# Editing a minibinder against larval cuticle protein 65Ab1

Our target is larval cuticle protein 65Ab1, from Drosophila melanogaster.

Target sequence: NLAEIVRQVSDVEPEKWSSDVETSDGTSIKQEGVLKNAGTDNEAAVVHGSFTWVDEKTGEKFTITYVADENGYQPQGAHLPVAPVA

Starting binder sequence: SEEKALARRILREQLESNKPVIRHLAEIWKKRLGKEERLRRLNTVESVFQIQFRGMAEDAGLEDDEEVKEMERELKELFDEVRAKQ

This is the structural model for those sequences.
Amino acid sequence: NLAEIVRQVSDVEPEKWSSDVETSDGTSIKQEGVLKNAGTDNEAAVVHGSFTWVDEKTGEKFTITYVADENGYQPQGAHLPVAPVA
Amino acid sequence: SEEKALARRILREQLESNKPVIRHLAEIWKKRLGKEERLRRLNTVESVFQIQFRGMAEDAGLEDDEEVKEMERELKELFDEVRAKQ
Repeated sequence: NLAEIVRQVSDVEPEKWSSDVETSDGTSIKQEGVLKNAGTDNEAAVVHGSFTWVDEKTGEKFTITYVADENGYQPQGAHLPVAPVA
Repeated sequence: SEEKALARRILREQLESNKPVIRHLAEIWKKRLGKEERLRRLNTVESVFQIQFRGMAEDAGLEDDEEVKEMERELKELFDEVRAKQ
């Protein structure tokens, strides 16, 4: 029943970071982040990510890609519901 | 130290970027899947995000840091909240 870890990679550096985790059922999260304009008044974190899961019945893979930055969460997927906006 | 303060900042940014993704996935699944399957997927996703966060904390040398432990509790609380709405 429980999914096993297939891949786990992490890298944390002073102004950038990344992570990649996948489990045996095909669920995964991959992210890269950076502190843009580090050391200035305009410093902001920007994360680019993707999340994947597999339909249990069909085996079809679904992926959401997104950016999270000072403007909020911005997902992309032509066939996916648009994320609520305030 | 300054190095650890920056790493805590990065872990906080990662946690905050994960919250909207988790909520969005729950919304998508609420529209597509039955309740039992939604809860199973949320349990898997919680494991994936916990593994991600702990891996990053370990890479940064903060696995025993009290502030980071609080962030882990915040992540669990988010999943508890999301599951309660299913």

Every structure and every change in binding here is a computed prediction, and none has been measured.

## The second helix and the loop before it

The first mutant changes the binder's glutamate 37 to histidine, glutamine 52 to asparagine and methionine 56 to valine. It is predicted to associate with the target less readily than the starting design, which remains the incumbent.

All three edits sit on helix 2. His37 removes a like-charge pairing with the target's Glu56. The shorter Asn52 keeps a hydrogen bond to the target's Ser19 but no longer reaches Gln31, while Val56 holds the target's Val12 and lets go of Trp17 and Ser19. Lost reach may be the problem, though we cannot single out an edit.

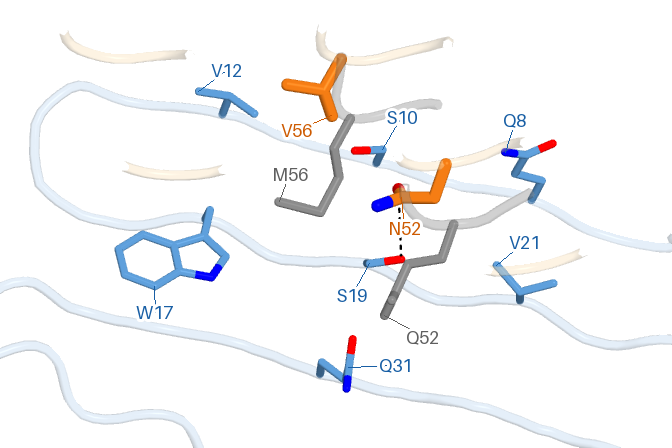
Glutamine 52 to asparagine and methionine 56 to valine, with old side chains gray, new ones orange, and target residues, including Val12, Trp17, Ser19 and Gln31, blue. The close-ups each come from a single predicted structure, whose polar contacts are dashed; the text counts only contacts that most of the models share.

Next, valine 48 to alanine renders the binder slightly less sticky in the prediction, so we keep valine. From the middle of helix 2, Val48 rests against the target's Val21, Thr27 and Ile29. Alanine trades these for contact with the target's Ile5 and a backbone hydrogen bond to Gln8. A lone methyl group probably covers this largely nonpolar patch less well.

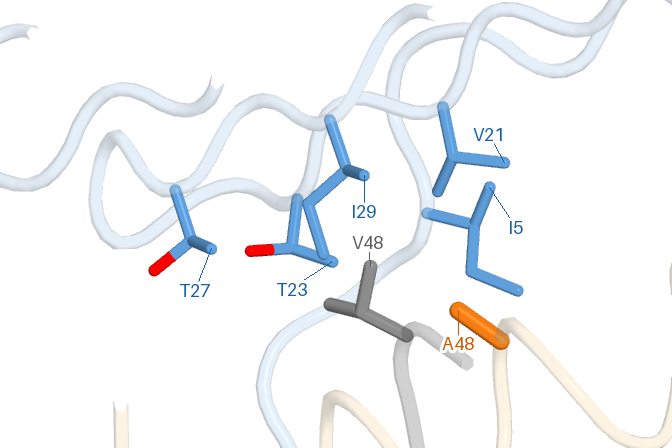
Valine 48 to alanine, with the target's Ile5, Val21, Thr27 and Ile29.

If the binder takes on leucine 33 to methionine, its engagement with the target is expected to improve, and this mutant becomes the incumbent. Position 33 lies in the loop between the helices, where neither side chain makes lasting contact with the target. Some packing elsewhere is even lost, so the contacts do not explain the gain.

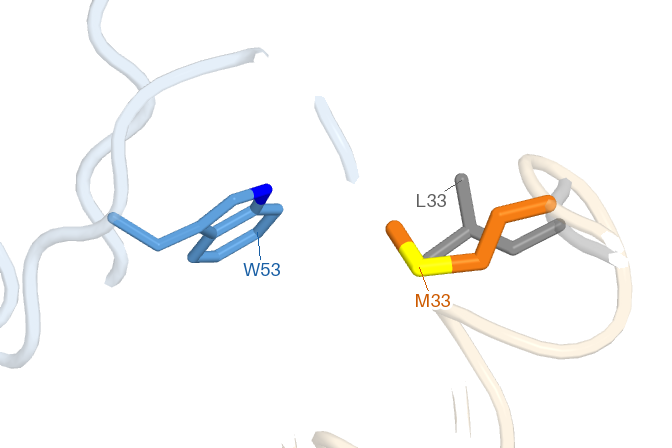
Leucine 33 to methionine, shown with the target's Trp53.

## Around the target's Tyr73

Now take valine 21 to tryptophan, on the binder's helix 1. Predicted binding heads sharply downward, and the incumbent stays.

The valine sits against the target's Tyr66 and Tyr73. Tryptophan keeps both, reaches the target's Ile29 and Phe51, and hydrogen-bonds to Tyr66. But the binder's Ile10 leaves the target's Val12, and the binder's Gln14 loses its hydrogen bonds. Perhaps the big ring gains its own contacts by disturbing the fit of the helix.

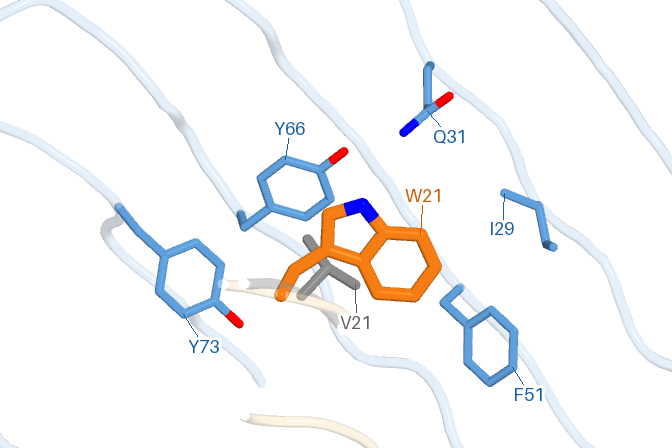
Valine 21 to tryptophan, among the target's Ile29, Phe51, Tyr66 and Tyr73.

Once we change the neighbouring proline 20 to valine, the modelled interaction is undermined, so proline stays. Either residue touches the target's Tyr73. Elsewhere, the early turns of helix 1 pick up the target's Leu35, while the binder's Ser17 and Val21 part from the target's Val47 and Tyr73, respectively. Proline constrains the backbone and can bend a helix, and that shape may suit this surface.

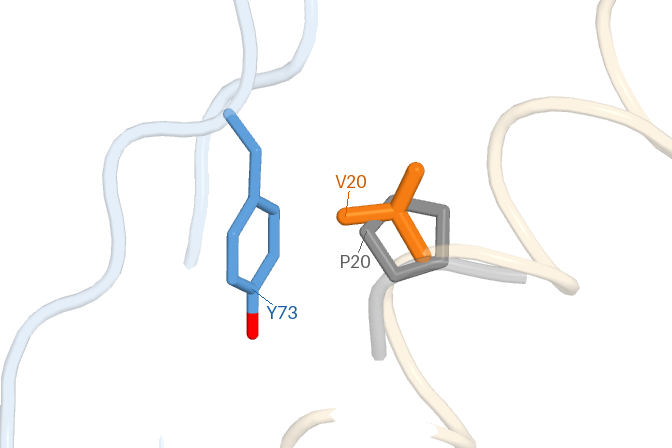
Proline 20 to valine, beside the target's Tyr73.

The next mutant combines leucine 6 to arginine, glutamine 14 to methionine and histidine 24 to aspartate. Its predicted affinity roughly equals that of the incumbent, which we keep.

Position 6 swaps packing against the target's Pro14 for a salt bridge to Glu15. Met14 lies against the target's Trp17, where glutamine hydrogen-bonds to Trp17 and Gln31. Asp24 retains the hydrogen bond to the target's Tyr73 but loses Pro75. These exchanges along helix 1 may cancel, or each may matter little.

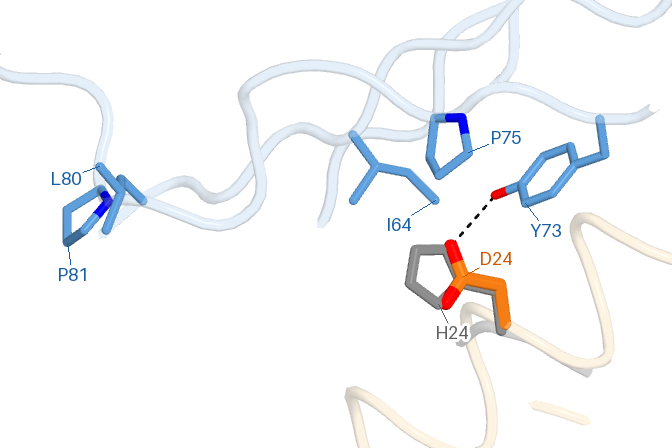
Histidine 24 to aspartate, with the target's Tyr73, Pro75 and nearby residues.

## Both helices against the target's strands

Back on helix 2, we try methionine 56 to isoleucine. This mutant is predicted to associate about as readily as the incumbent, and is not carried forward. Like valine earlier, isoleucine keeps the target's Val12 and gives up Trp17 and Ser19. Methionine's long reach therefore looks dispensable, which hints that those particular losses do not account for the first mutant's result.

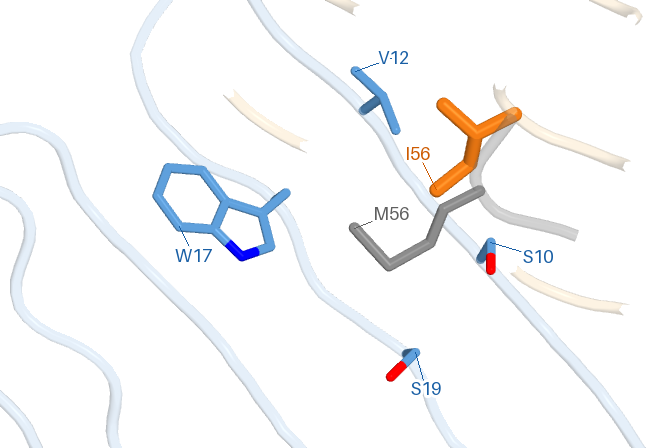
Methionine 56 to isoleucine, facing the target's Ser10, Val12, Trp17 and Ser19.

Together, histidine 24 to isoleucine, tryptophan 29 to phenylalanine and arginine 41 to tyrosine leave the modelled binder about as sticky as before. The incumbent stands.

Ile24 still touches the target's Tyr73, without the hydrogen bond or the Pro75 contact. The smaller Phe29 keeps the target's Trp53 but loses Phe51. Tyr41 replaces a hydrogen bond to the target's Val54 backbone with one to Thr27, and leans on Thr27 and Trp53. These sites appear to accept some variety, at least in combination.

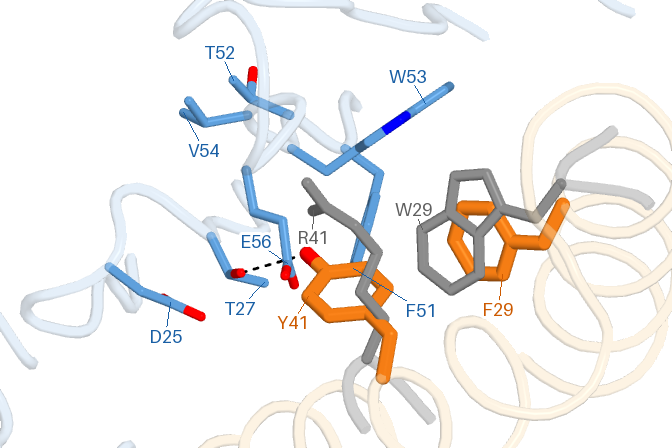
Arginine 41 to tyrosine and tryptophan 29 to phenylalanine, with the target's Thr27, Phe51, Trp53 and Val54.

If helix 1 takes on serine 17 to valine, we get a predicted enhancement in engagement, and Val17 joins Met33 in the incumbent. Serine touches the target's Val47, whereas valine touches both Val47 and Ala68. Those partners are nonpolar, and their side chains offer a hydroxyl nothing to bond with. A compact hydrophobic group probably fills the space better and is easier to bury.

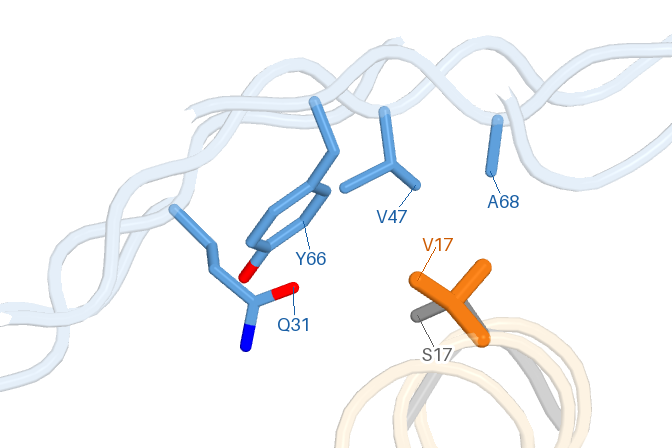
Serine 17 to valine, near the target's Gln31, Val47, Tyr66 and Ala68.

For glycine 55 to asparagine, on helix 2, the direction of computed binding is slightly downward, so we retain glycine. Glycine only grazes the target's Gln8 and Ser10, and asparagine just brushes Gln8. The added polar group finds no firm partner, and the small cost may come from adjustments elsewhere, such as the binder's Val48 leaving the target's Thr27.

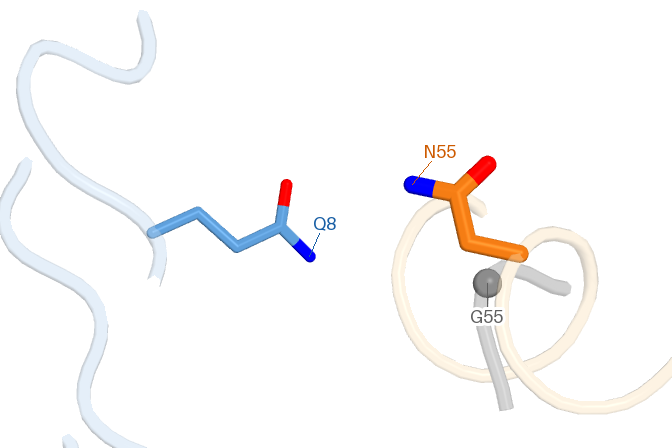
Glycine 55 to asparagine near the target's Gln8, with the old binder superimposed on the new pose.

Once leucine 25 to tryptophan is made on helix 1, the predicted interaction is severely undermined, and we set the mutant aside.

Leu25 nestles among the target's Phe51, Trp53 and Ile64. Tryptophan keeps Phe51 and finds Ile29, but abandons Trp53 and Ile64. On the other helix, the binder's Phe49 also loses the target's Phe51. As at binder position 21, the likely lesson is that a hydrophobic site can have a size limit.

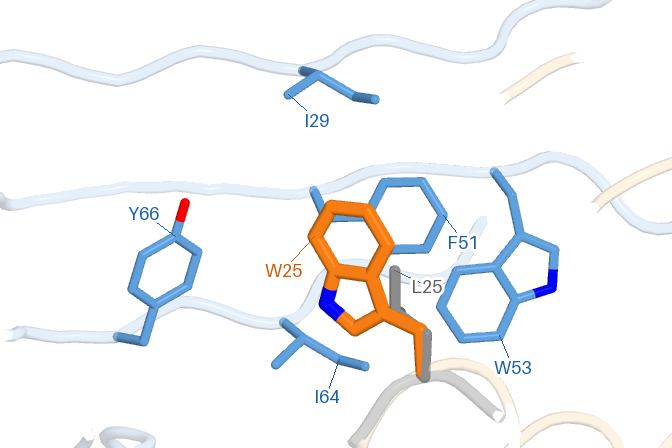
Leucine 25 to tryptophan, among the target's Ile29, Phe51, Trp53 and Ile64.

## The target's acidic sites and nonpolar patches

What about glutamate 37 to asparagine? The affinity it confers is computed to be about the incumbent's, so glutamate stays. The binder's Glu37 lies close to the target's Glu56, and asparagine removes both the like-charge pairing and the contact. You might expect relief from repulsion to help, but water or the salt bridge from the binder's Arg40 to Glu56 may already soften it.

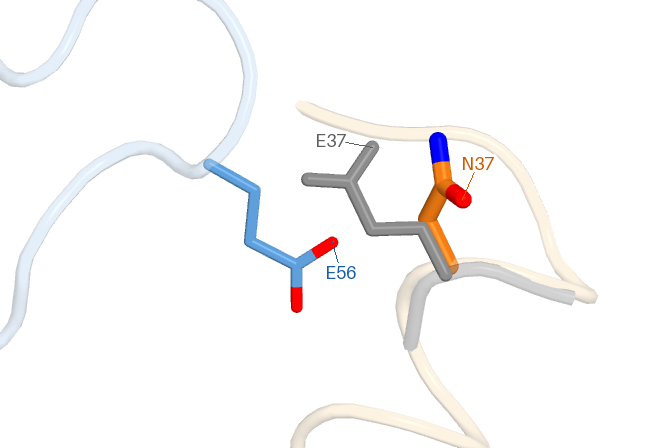
Glutamate 37 to asparagine, shown with the target's Glu56.

Staying on helix 2, we combine arginine 41 to lysine, isoleucine 51 to tyrosine and aspartate 59 to histidine. This mutant is expected to associate less readily than the incumbent, and we drop it.

Lys41 keeps the hydrogen bond to the target's Val54 backbone and adds a salt bridge to Asp25. Tyr51 still meets the target's Ile5 and Gln8, but loses Val21 and the backbone hydrogen bond to Gln8. His59 gives up aspartate's contacts with the target's Ser10, Asp11 and Val12 backbone. The losses plausibly outweigh the new salt bridge, though we cannot apportion them.

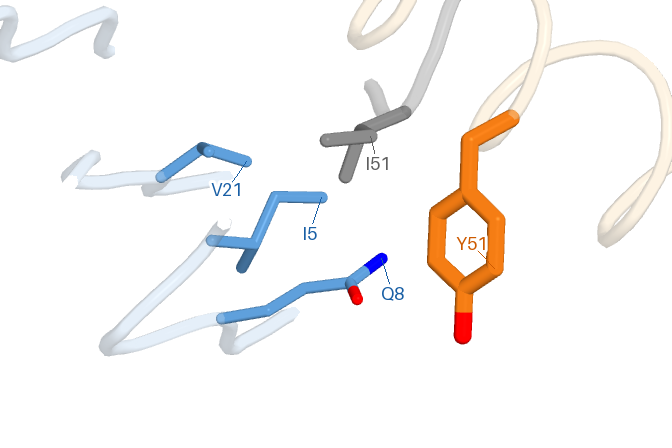
Isoleucine 51 to tyrosine, against the target's Ile5, Gln8 and Val21.

Next, glutamate 13 to tyrosine, serine 47 to leucine and isoleucine 51 to threonine render the binder stickier, by prediction. All three pass into the incumbent.

On helix 1, Glu13 touches only the target's Ala45. Tyrosine also spreads over the target's Leu35 and Glu43, hydrogen-bonding to the latter, and removes a negative charge facing an acidic target. On helix 2, Ser47 has no stable partner, while leucine reaches the target's Ile5. Thr51, branched like isoleucine, keeps the target's Ile5, Gln8 and Val21, though without the backbone hydrogen bond. Broader packing is a reasonable explanation, but the credit belongs to the set.

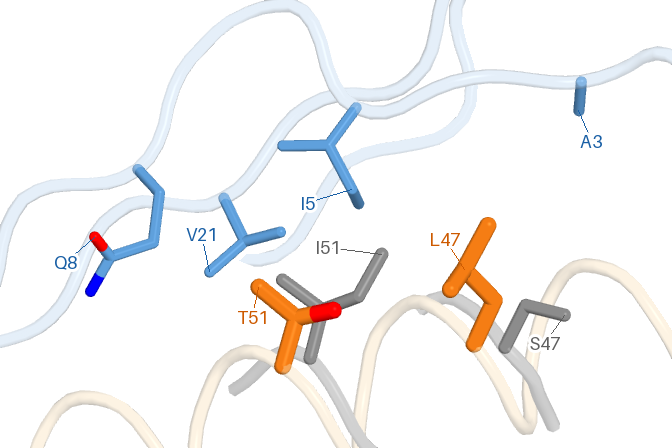
Isoleucine 51 to threonine and serine 47 to leucine, with the target's Ala3, Ile5, Gln8 and Val21.

If the binder takes on glutamine 14 to histidine, valine 21 to isoleucine and tryptophan 29 to phenylalanine, its engagement is predicted to be roughly preserved. We keep the incumbent.

His14 holds the hydrogen bond to the target's Gln31 but not to Trp17, and Phe29 again keeps the target's Trp53 without Phe51. Ile21 meets the target's Tyr66 and Tyr73 just as valine does, suggesting room for a small increase in size where tryptophan seems too much.

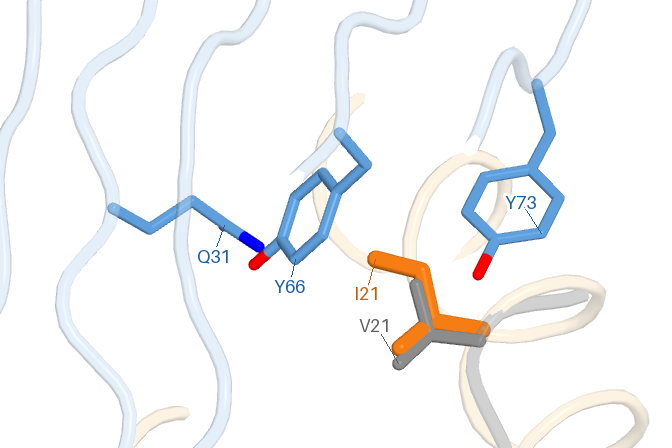
Valine 21 to isoleucine, with the target's Gln31, Tyr66 and Tyr73.

## The whole interface

The best design overall carries glutamate 13 to tyrosine, serine 17 to valine, leucine 33 to methionine, serine 47 to leucine and isoleucine 51 to threonine. Its predicted binding is far better than the starting design's, and its interface is modelled with confidence.

Final binder sequence: SEEKALARRILRYQLEVNKPVIRHLAEIWKKRMGKEERLRRLNTVELVFQTQFRGMAEDAGLEDDEEVKEMERELKELFDEVRAKQ

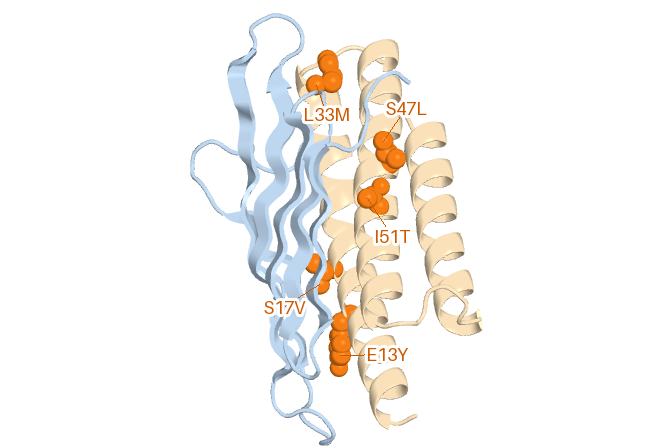
The whole final complex, with the target pale blue, the binder pale orange, and side chains that differ from the start as orange spheres.

So what does this target want? The predictions favor two helices laying well-fitted hydrophobic side chains across its strands. On helix 1, that means valine at 17 for the target's Val47 and Ala68, valine or perhaps isoleucine at 21 for its Tyr66 and Tyr73, and leucine at 25 for its Phe51, Trp53 and Ile64, with proline kept at 20. On helix 2, Val48 and Phe49 cover the target's Val21, Ile29 and Phe51, although Phe49 is never varied.

Around that core, the predictions favor the binder's Tyr13, Leu47 and Thr51 as a group, and Met33 for reasons the contacts leave open. Its polar Gln52 and Asp59 may be worth keeping, on the evidence of combined edits only, while positions 14, 24, 29, 37 and 56 look more forgiving. The predictions count mildly against alanine at 48 and asparagine at 55, plainly against valine at 20, and most strongly against tryptophan at 21 or 25.